Antibody mutations against a phycobilisome protein from Nostocales

Target sequence: MDDYNQTAKNDFLYERFRYLGKFTPQNYLFNANLQEFSQRVSYLCNLQTLGKISSQDCYEEIELLWQQLTQSFKALGIERKDVNE

Starting antibody Fv: VH: QVQLKESGPGLVAPSQSLSITCTVSGFKLVLRDVHWVRQPPGKGLEWLGVISLRGDETYNSALMSRVSISKDNSKSQVFLKMKSLQTDDTAMYYCARPNVQGFQSKTELAYWGQGTSVTVSS VL: QAVVTQESALTTSPGETVTLTCRSSTGAVSGGHYANWVQEKPDHLFTGLIGGTTNRLPGVPARFSGSLIGDKAALTITGAQTEDEAIYFCALVYNGDLVFGGGTKLTVL

Co-folded model of the target and the binder:
């Protein structure tokens, strides 16, 4: 019971794939947001494909997701990293 | 216009079960999570659980043995059920949904219903 | 059992800046606690203000801002108004549970 509920909470809150790139807290958090964006776009695609939402609704939802990904990226303060660093 | 409206029994006898319906409008349940929260009289808020846009449920660990959440996407309804009610389950019961974004906003409670009063008394 | 602690009451005046805080019994509040702020007005009128520690929700006036200050989450009202008199709850996430503080009653005189 507790293991099932905790697993569901983890799937609800956290990324499904481990981040293996160059670690900074900002890169880690952006990766989590990026994974969520990908999962939501895939979900919206499935809904539109099945006729459960209109093309217009799907477009508008993806636009909102992009705006949030953009805003979260800017808020994280991820600076262009020096490739030679 | 986003709206959520709770409807419940008002008065329930101890040891009985509670069923509350949250009817939503202005959005589709396949696109948004819905949370349940309660507020006992004169006390703070207690989160009960959430049903995701995909239909997955998670619950407050302290209450999970007594609480279940389900939904009917086509009817725009979310259901809260609680069993084995006692007098300390007396509260205002609310459904709430997060903002549309779904990132670190999954637990945001942006829009709330008006609440429904439930009294557990003999 | 994690406990979220808020000031029980604060008083401010119109035009002043006031900061409400949200403390975790488990240690410093971080972005991983997904701090939320909710306003309660009479009669049981709840609206979300801030989510994800800093994200102002739709329709929320710009005078409201969320942040981390020291070990705590904070809600700052810059230029408080009389209509901001309300009860403010914060919530933090612990192992997937959303845990509310006791609420801060803000009086604006």
């Amino acid at each position: 019971m507790d293991d099932y509920n905790q697993t569901a909470k983890n799937d609800f809150l956290y990324e499904r794939f481990r981040y293996l790139g160059k670690f900074t807290p900002q890169n880690y958090l952006f990766n989590a947001n990026l994974q969520e964006f990908s999962q939501r776009v895939s979900y919206l695609c499935n809904l539109q494909t099945l006729g459960k939402i209109s093309s217009q609704d799907c477009y508008e939802e993806i636009e909102l997701l992009w705006q949030q990904l953009t805003q979260s990226f800017k808020a994280l303060g991820i600076e262009r990293k020096d490739v030679n660093e | 216009q986003v709206q959520l409206k709770e409807s419940g029994p008002g008065l329930v006898a101890p040891s009985q079960s509670l069923s509350i319906t949250c009817t939503v409008s202005g959005f589709k349940l396949v696109l948004r999570d819905v949370h349940w929260v309660r507020q006992p009289p004169g006390k703070g808020l207690e989160w009960l659980g959430v049903i995701s846009l995909r239909g997955d449920e998670t619950y407050n660990s302290a209450l999970m043995s007594r609480v279940s959440i389900s939904k009917d996407n086509s009817k725009s309804q979310v259901f809260l059920k609680m069993k084995s009610l006692q007098t300390d389950d007396t509260a205002m019961y609310y459904c709430a949904r997060p903002n549309v974004q779904g990132f670190q906003s999954k637990t945001e409670l942006a829009y709330w219903g008006q609440g429904t009063s439930v009294t557990v008394s003999s | 059992q994690a406990v979220v602690t808020q000031e029980s009451a604060l008083t401010t005046s119109p035009g002043e800046t006031v900061t409400l805080t949200c403390r975790s019994s488990t240690g410093a509040v971080s972005g991983g606690h997904y701090a939320n702020w909710v306003q309660e007005k009479p009669d049981h009128l709840f609206t979300g203000l801030i989510g994800g520690t800093t994200n102002r929700l739709p329709g929320v006036p710009a005078r409201f801002s969320g942040s981390l200050i020291g070990d705590k989450a904070a809600l700052t009202i810059t230029g408080a108004q009389t209509e901001d008199e309300a009860i403010y709850f914060c919530a933090l996430v612990y192992n997937g549970d959303l845990v509310f503080g006791g609420g801060t009653k803000l009086t604006v005189l």

All structures and outcomes here were computed, and none was measured in an experiment. Numbering is sequential along each chain; H: and L: mark the antibody's heavy and light chains, and unprefixed residues are the target's.

Step 1. With H:L31P, H:Y59M and L:V93D, predicted affinity fell sharply. H:Leu31 had packed against Ile53 and Glu61 and made a backbone hydrogen bond to Arg40, H:Tyr59 had backbone hydrogen bonds to Asn5 and Lys9, and L:Val93 had grazed Leu13. The mutant could not be placed reliably on the target. Proline may have distorted CDR-H1, but no mutation was tested alone. The starting design remained the parent sequence.

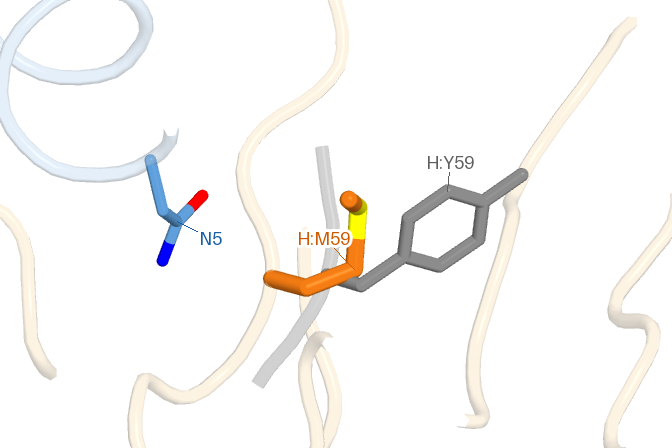
H:Y59M near Asn5, with the old side chain in gray, the new one in orange and the target in blue. These views use one predicted model apiece and draw its polar contacts as dashes; the description keeps to bonds found in a majority of the models.

Step 2. H:Y59A, H:G102D and H:F103Y left predicted affinity about the same and were not kept. H:Ala59 preserved the backbone bonds, suggesting that they did not need the ring. In CDR-H3, H:Asp102 hydrogen-bonded to Gln68 and Ser72, where glycine had only brushed Glu36 and Arg40. H:Phe103 had nestled among Asn33, Glu36, Phe37, Gln68 and Leu69, whereas the more polar tyrosine lay against Tyr14, Ala32 and Asn33 and bonded to Glu15. Gains and losses may have cancelled.

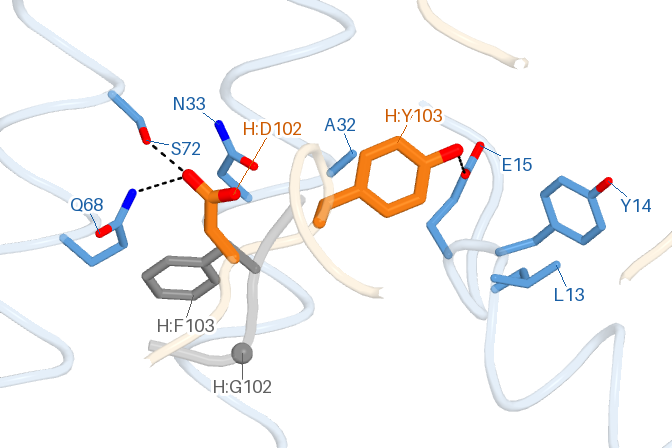
H:F103Y and H:G102D with Tyr14, Glu15, Ala32, Asn33, Gln68 and Ser72.

Step 3. H:R54A made little difference to predicted binding. The CDR-H2 arginine had packed on Tyr43 and hydrogen-bonded to the Gln39 backbone, while alanine scarcely reached Tyr43. Those contacts apparently contributed little in this pose. The parent sequence stayed.

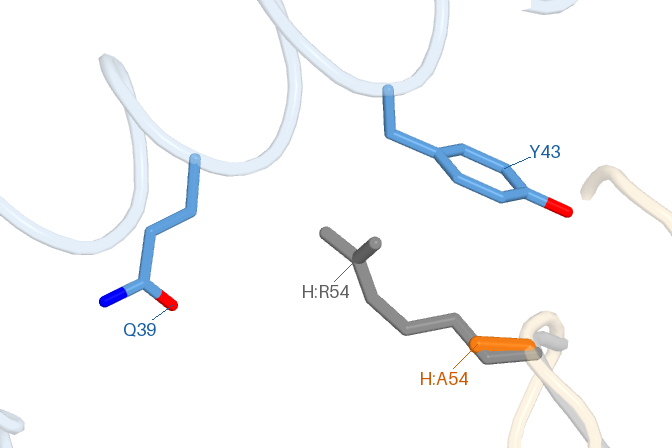
H:R54A beside Gln39 and Tyr43.

Step 4. Predicted affinity held steady with H:T58S and H:Q104L, which were set aside. Without the threonine methyl, H:Ser58 no longer packed on Ala8 and Lys9. H:Leu104 rested on Ser72, where glutamine had just grazed Asn33, so one small contact replaced another.

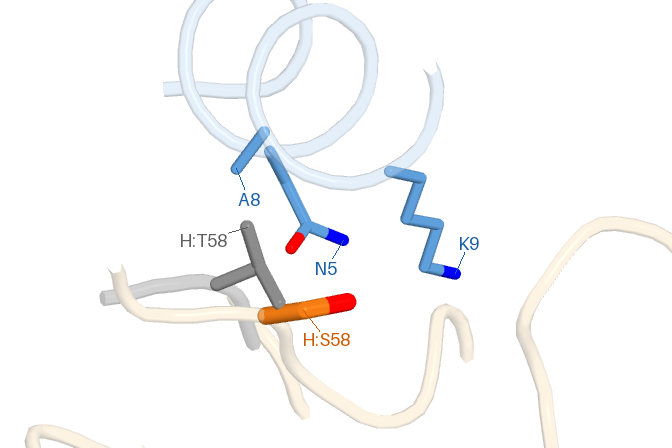
H:T58S near Asn5, Ala8 and Lys9.

Step 5. H:G102E with H:F103L gave a comparable predicted binder and was not adopted. H:Glu102 only brushed Gln68. H:Leu103 kept the phenylalanine's packing partners, including Phe37 and Leu69, which suggested that this pocket accepted an aliphatic side chain as well as a ring.

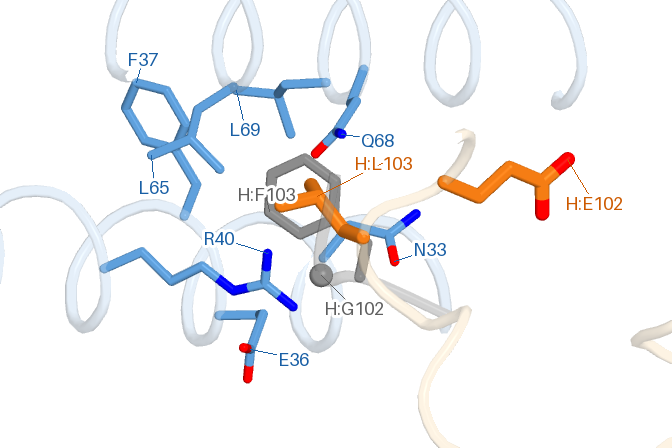
H:F103L and H:G102E with Asn33, Glu36, Phe37, Arg40, Gln68 and Leu69.

Step 6. H:L53V was predicted to be roughly neutral. The shorter valine still packed on Tyr43, but lost the contact with Arg40 and the backbone bond to Tyr43. Hydrophobic contact with the ring may have been enough. Leucine was retained.

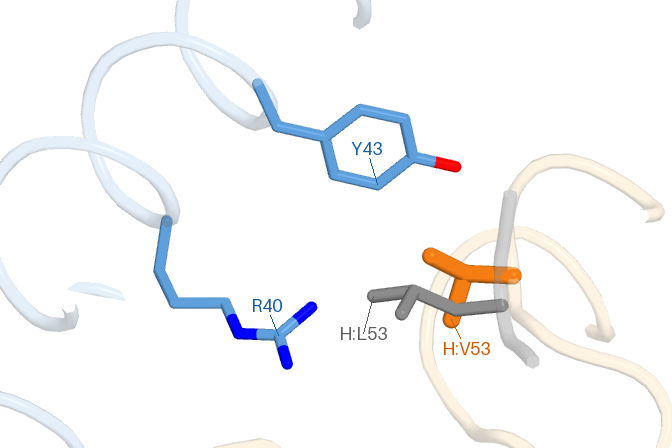
H:L53V next to Arg40 and Tyr43.

Step 7. After H:Y59F and H:V100P, predicted affinity was essentially unchanged, as was the parent sequence. H:Phe59 kept the backbone bonds to Asn5 and Lys9, as alanine had. H:Pro100 gave up only the valine's faint contact with Leu64.

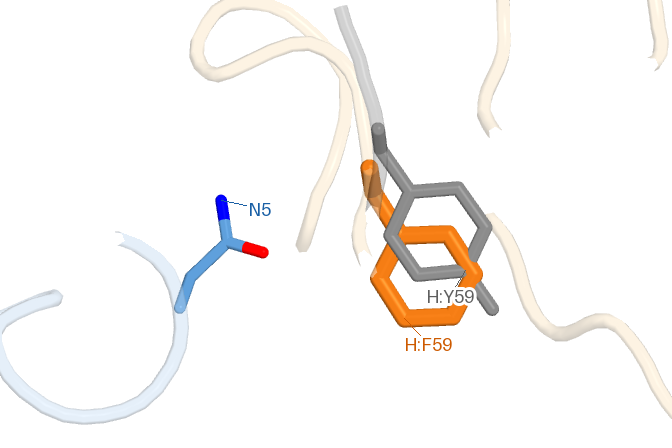
H:Y59F near Asn5.

Step 8. H:V30M neither raised nor lowered predicted affinity appreciably and was dropped. Methionine kept the backbone bond to Tyr43 and the packing on Leu47. Its extra length reached Lys52, with no evident benefit.

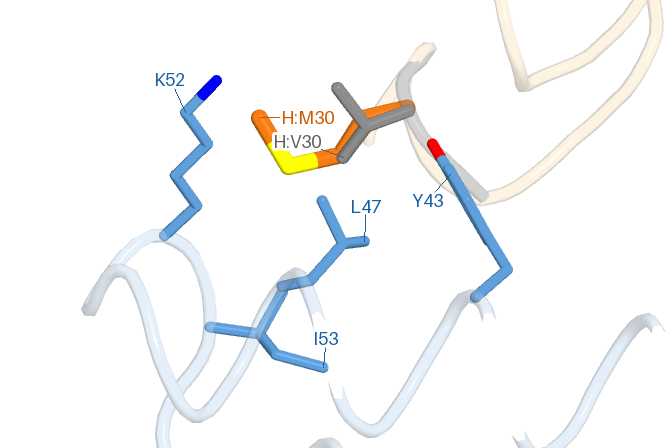
H:V30M with Tyr43, Leu47, Lys52 and Ile53.

Step 9. H:R32L produced a poorer predicted binder and was rejected. The CDR-H1 arginine had formed a salt bridge with Glu61 while lying near the like charge of Arg40. Leucine made no lasting contact. The salt bridge seemed to be worth more than relief from that repulsion, even with new packing between H:Ser52 and Phe12.

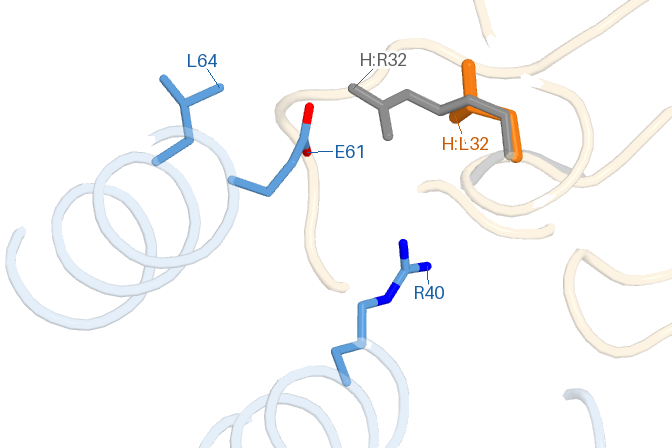
H:R32L with Arg40, Glu61 and Leu64.

Step 10. Predicted affinity rose with L:D97E, and the mutant became the parent sequence. The CDR-L3 aspartate had formed a salt bridge with Lys9, yet the longer glutamate had no stable partner. The antibody shifted on the target: H:Thr58 left Ala8 and Lys9, and H:Tyr59 lost its bond to Asn5. Meanwhile H:Arg54 packed on Tyr14, and the H:Gln101 backbone bonded to Arg40 and Gln68. The gain probably came from the new pose, although the contacts did not explain why it moved.

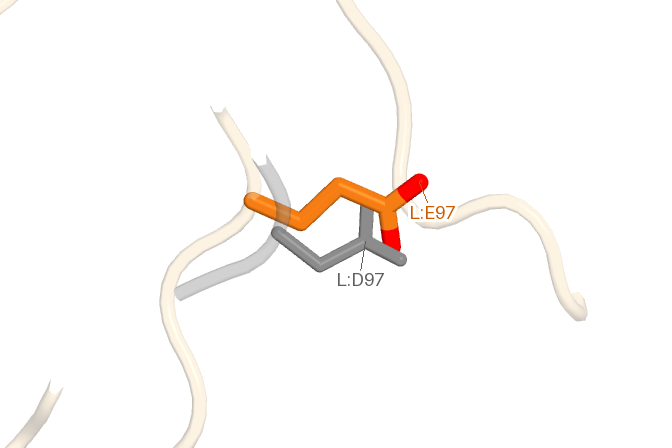
L:D97E, with the old binder overlaid on the new pose and no target residue near enough to draw.

Step 11. H:R54M, H:Q101H and H:K106W gave a better predicted binder, and all were carried forward. The pose shifted again. H:Met54 gave up the arginine's hydrogen bonds to Tyr14 and Gln39 and packed on Gln39, Arg40 and Tyr43, placing a neutral chain beside the target's positive charge. H:His101 traded the glutamine's Arg40 contacts for a hydrogen bond to Glu61 and packing on Leu64 and Leu65, keeping the backbone bond to Gln68. H:Lys106 had been without a steady partner in the parent sequence, whereas tryptophan laid its broad ring on Gln68, Gln71 and Ser72. H:Asp33 also gained a salt bridge with Arg40. Fuller coverage of the helices plausibly helped, but no single mutation could be credited.

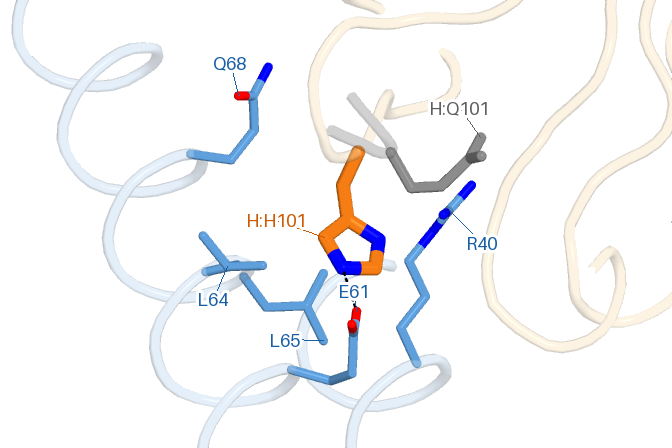
H:Q101H with Arg40, Glu61, Leu64, Leu65 and Gln68.

Step 12. H:R32Q and H:G102P were predicted to impair binding severely and were discarded. Neutral H:Gln32 lost the Glu61 salt bridge, echoing step 9. H:Pro102 kept the glycine's backbone bond to Arg40 and added packing on Arg40 and Leu65, but neighboring H:His101 came off Leu64. The lost charge was a likely cause, and the rigid proline may have added to it.

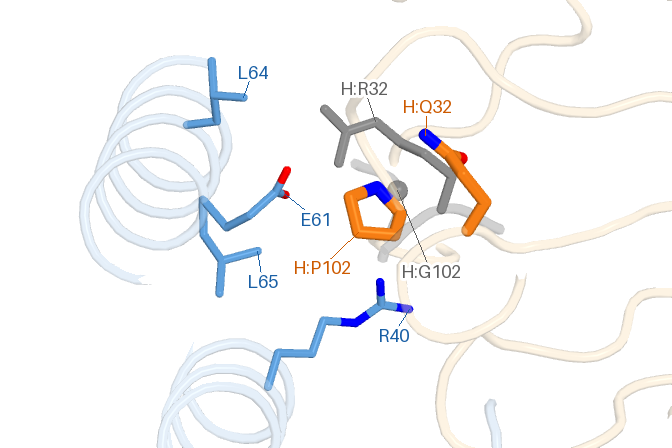
H:G102P and H:R32Q with Arg40, Glu61, Leu64 and Leu65.

Step 13. Predicted affinity was far lower with H:D33E, H:D56F and H:Q104G, so the parent sequence stood. H:Asp33 and H:Asp56 had formed salt bridges with Arg40 and Arg16, respectively, and H:Gln104 had packed on and hydrogen-bonded to Leu13 and Glu36. No dependable pose emerged for the mutant. Lengthening one acid, removing the other or loosening CDR-H3 with glycine could each have contributed.

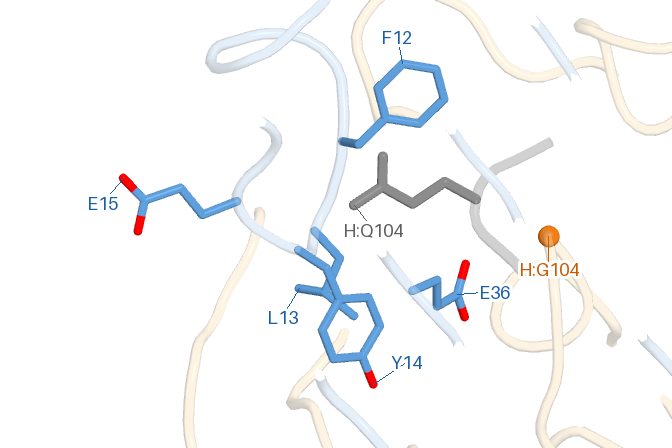
H:Q104G with Phe12, Leu13, Tyr14, Glu15 and Glu36.

Step 14. The combination of H:M54F, H:S105T and L:G96E lowered predicted affinity and was not kept. H:Phe54 packed on the same residues as methionine. H:Thr105 lost the serine's hydrogen bond to Asn33, and L:Glu96 just reached Arg16, where glycine had made no steady contact. The lost bond may have mattered, but the contacts did not settle the cause.

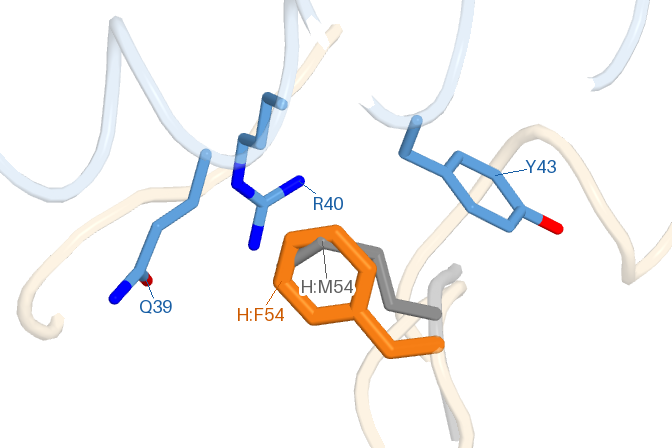
H:M54F against Gln39, Arg40 and Tyr43.

Step 15. H:K28N and H:Q104F yielded a similar predicted binder, and the parent sequence was retained. H:Lys28 had by now been only faintly in contact with Asp57, so asparagine had little to lose. H:Phe104 kept the backbone bond to Glu36 and packed on Leu13 and Ala32, perhaps making up for the glutamine's hydrogen bond to the Leu13 backbone.

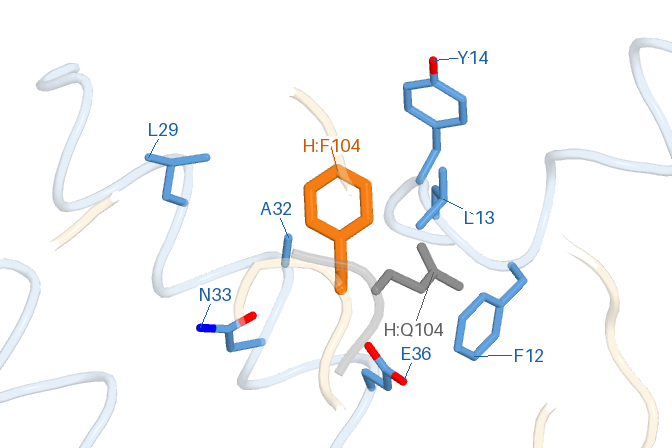
H:Q104F with Leu13, Ala32 and Glu36.

Step 16. H:V30I and H:Q104R were predicted to improve binding, and both were kept. H:Ile30 reproduced the valine's contacts with Tyr43 and Leu47. H:Arg104 left Leu13 but added a salt bridge with Glu36 to the existing backbone bond, while L:Tyr34 lost contact with Asn33 and Ser72. The new charge pair was the likelier source of the gain, though it was not tested separately.

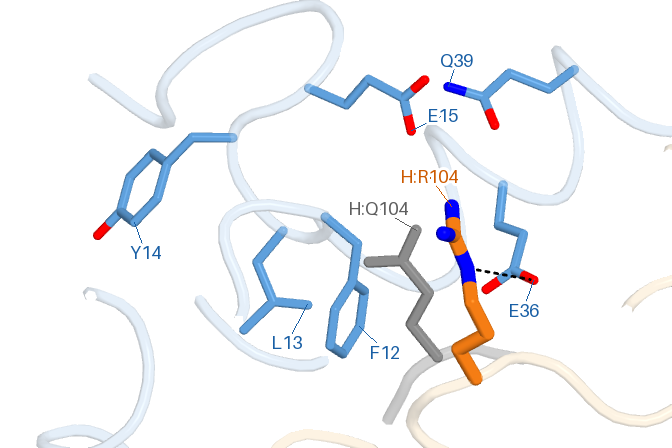
H:Q104R with Leu13, Glu15, Glu36 and Gln39.

The step 16 design was the best overall, with a confidently modelled interface and much higher predicted affinity than the start. It carried L:D97E, H:R54M, H:Q101H, H:K106W, H:V30I and H:Q104R.

Final sequence: VH: QVQLKESGPGLVAPSQSLSITCTVSGFKLILRDVHWVRQPPGKGLEWLGVISLMGDETYNSALMSRVSISKDNSKSQVFLKMKSLQTDDTAMYYCARPNVHGFRSWTELAYWGQGTSVTVSS VL: QAVVTQESALTTSPGETVTLTCRSSTGAVSGGHYANWVQEKPDHLFTGLIGGTTNRLPGVPARFSGSLIGDKAALTITGAQTEDEAIYFCALVYNGELVFGGGTKLTVL

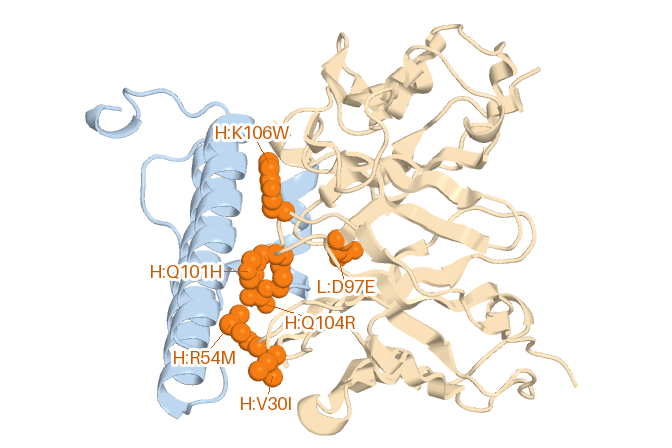
The final complex, with the target in pale blue, the binder in pale orange and side chains that differ from the start as orange spheres.

Against this target, the predictions favored heavy-chain loops that matched the charges on its helices: H:Arg32 for Glu61, H:Asp33 for Arg40 and H:Arg104 for Glu36. Of these, only H:Arg32 was tested alone. Around them, the favored design placed hydrophobic side chains at H:30 on Leu47, H:31 on Ile53, H:53 and H:54 on Tyr43, and H:103 in the pocket by Phe37, Leu65 and Leu69. H:His101 combined hydrogen bonding to Glu61 with packing on Leu64 and Leu65, and H:Trp106 covered Gln71, Ser72 and Ala75. Glutamate was preferred to aspartate at L:97, apparently through its effect on the pose.

The predictions argued most clearly against removing the positive charge at H:32. Proline at H:31 or H:102, and changes to H:Asp33 and H:Asp56 alongside glycine at H:104, also warranted caution, although they appeared only in combinations. Extra contacts alone, as with methionine at H:30, did not ensure higher predicted affinity.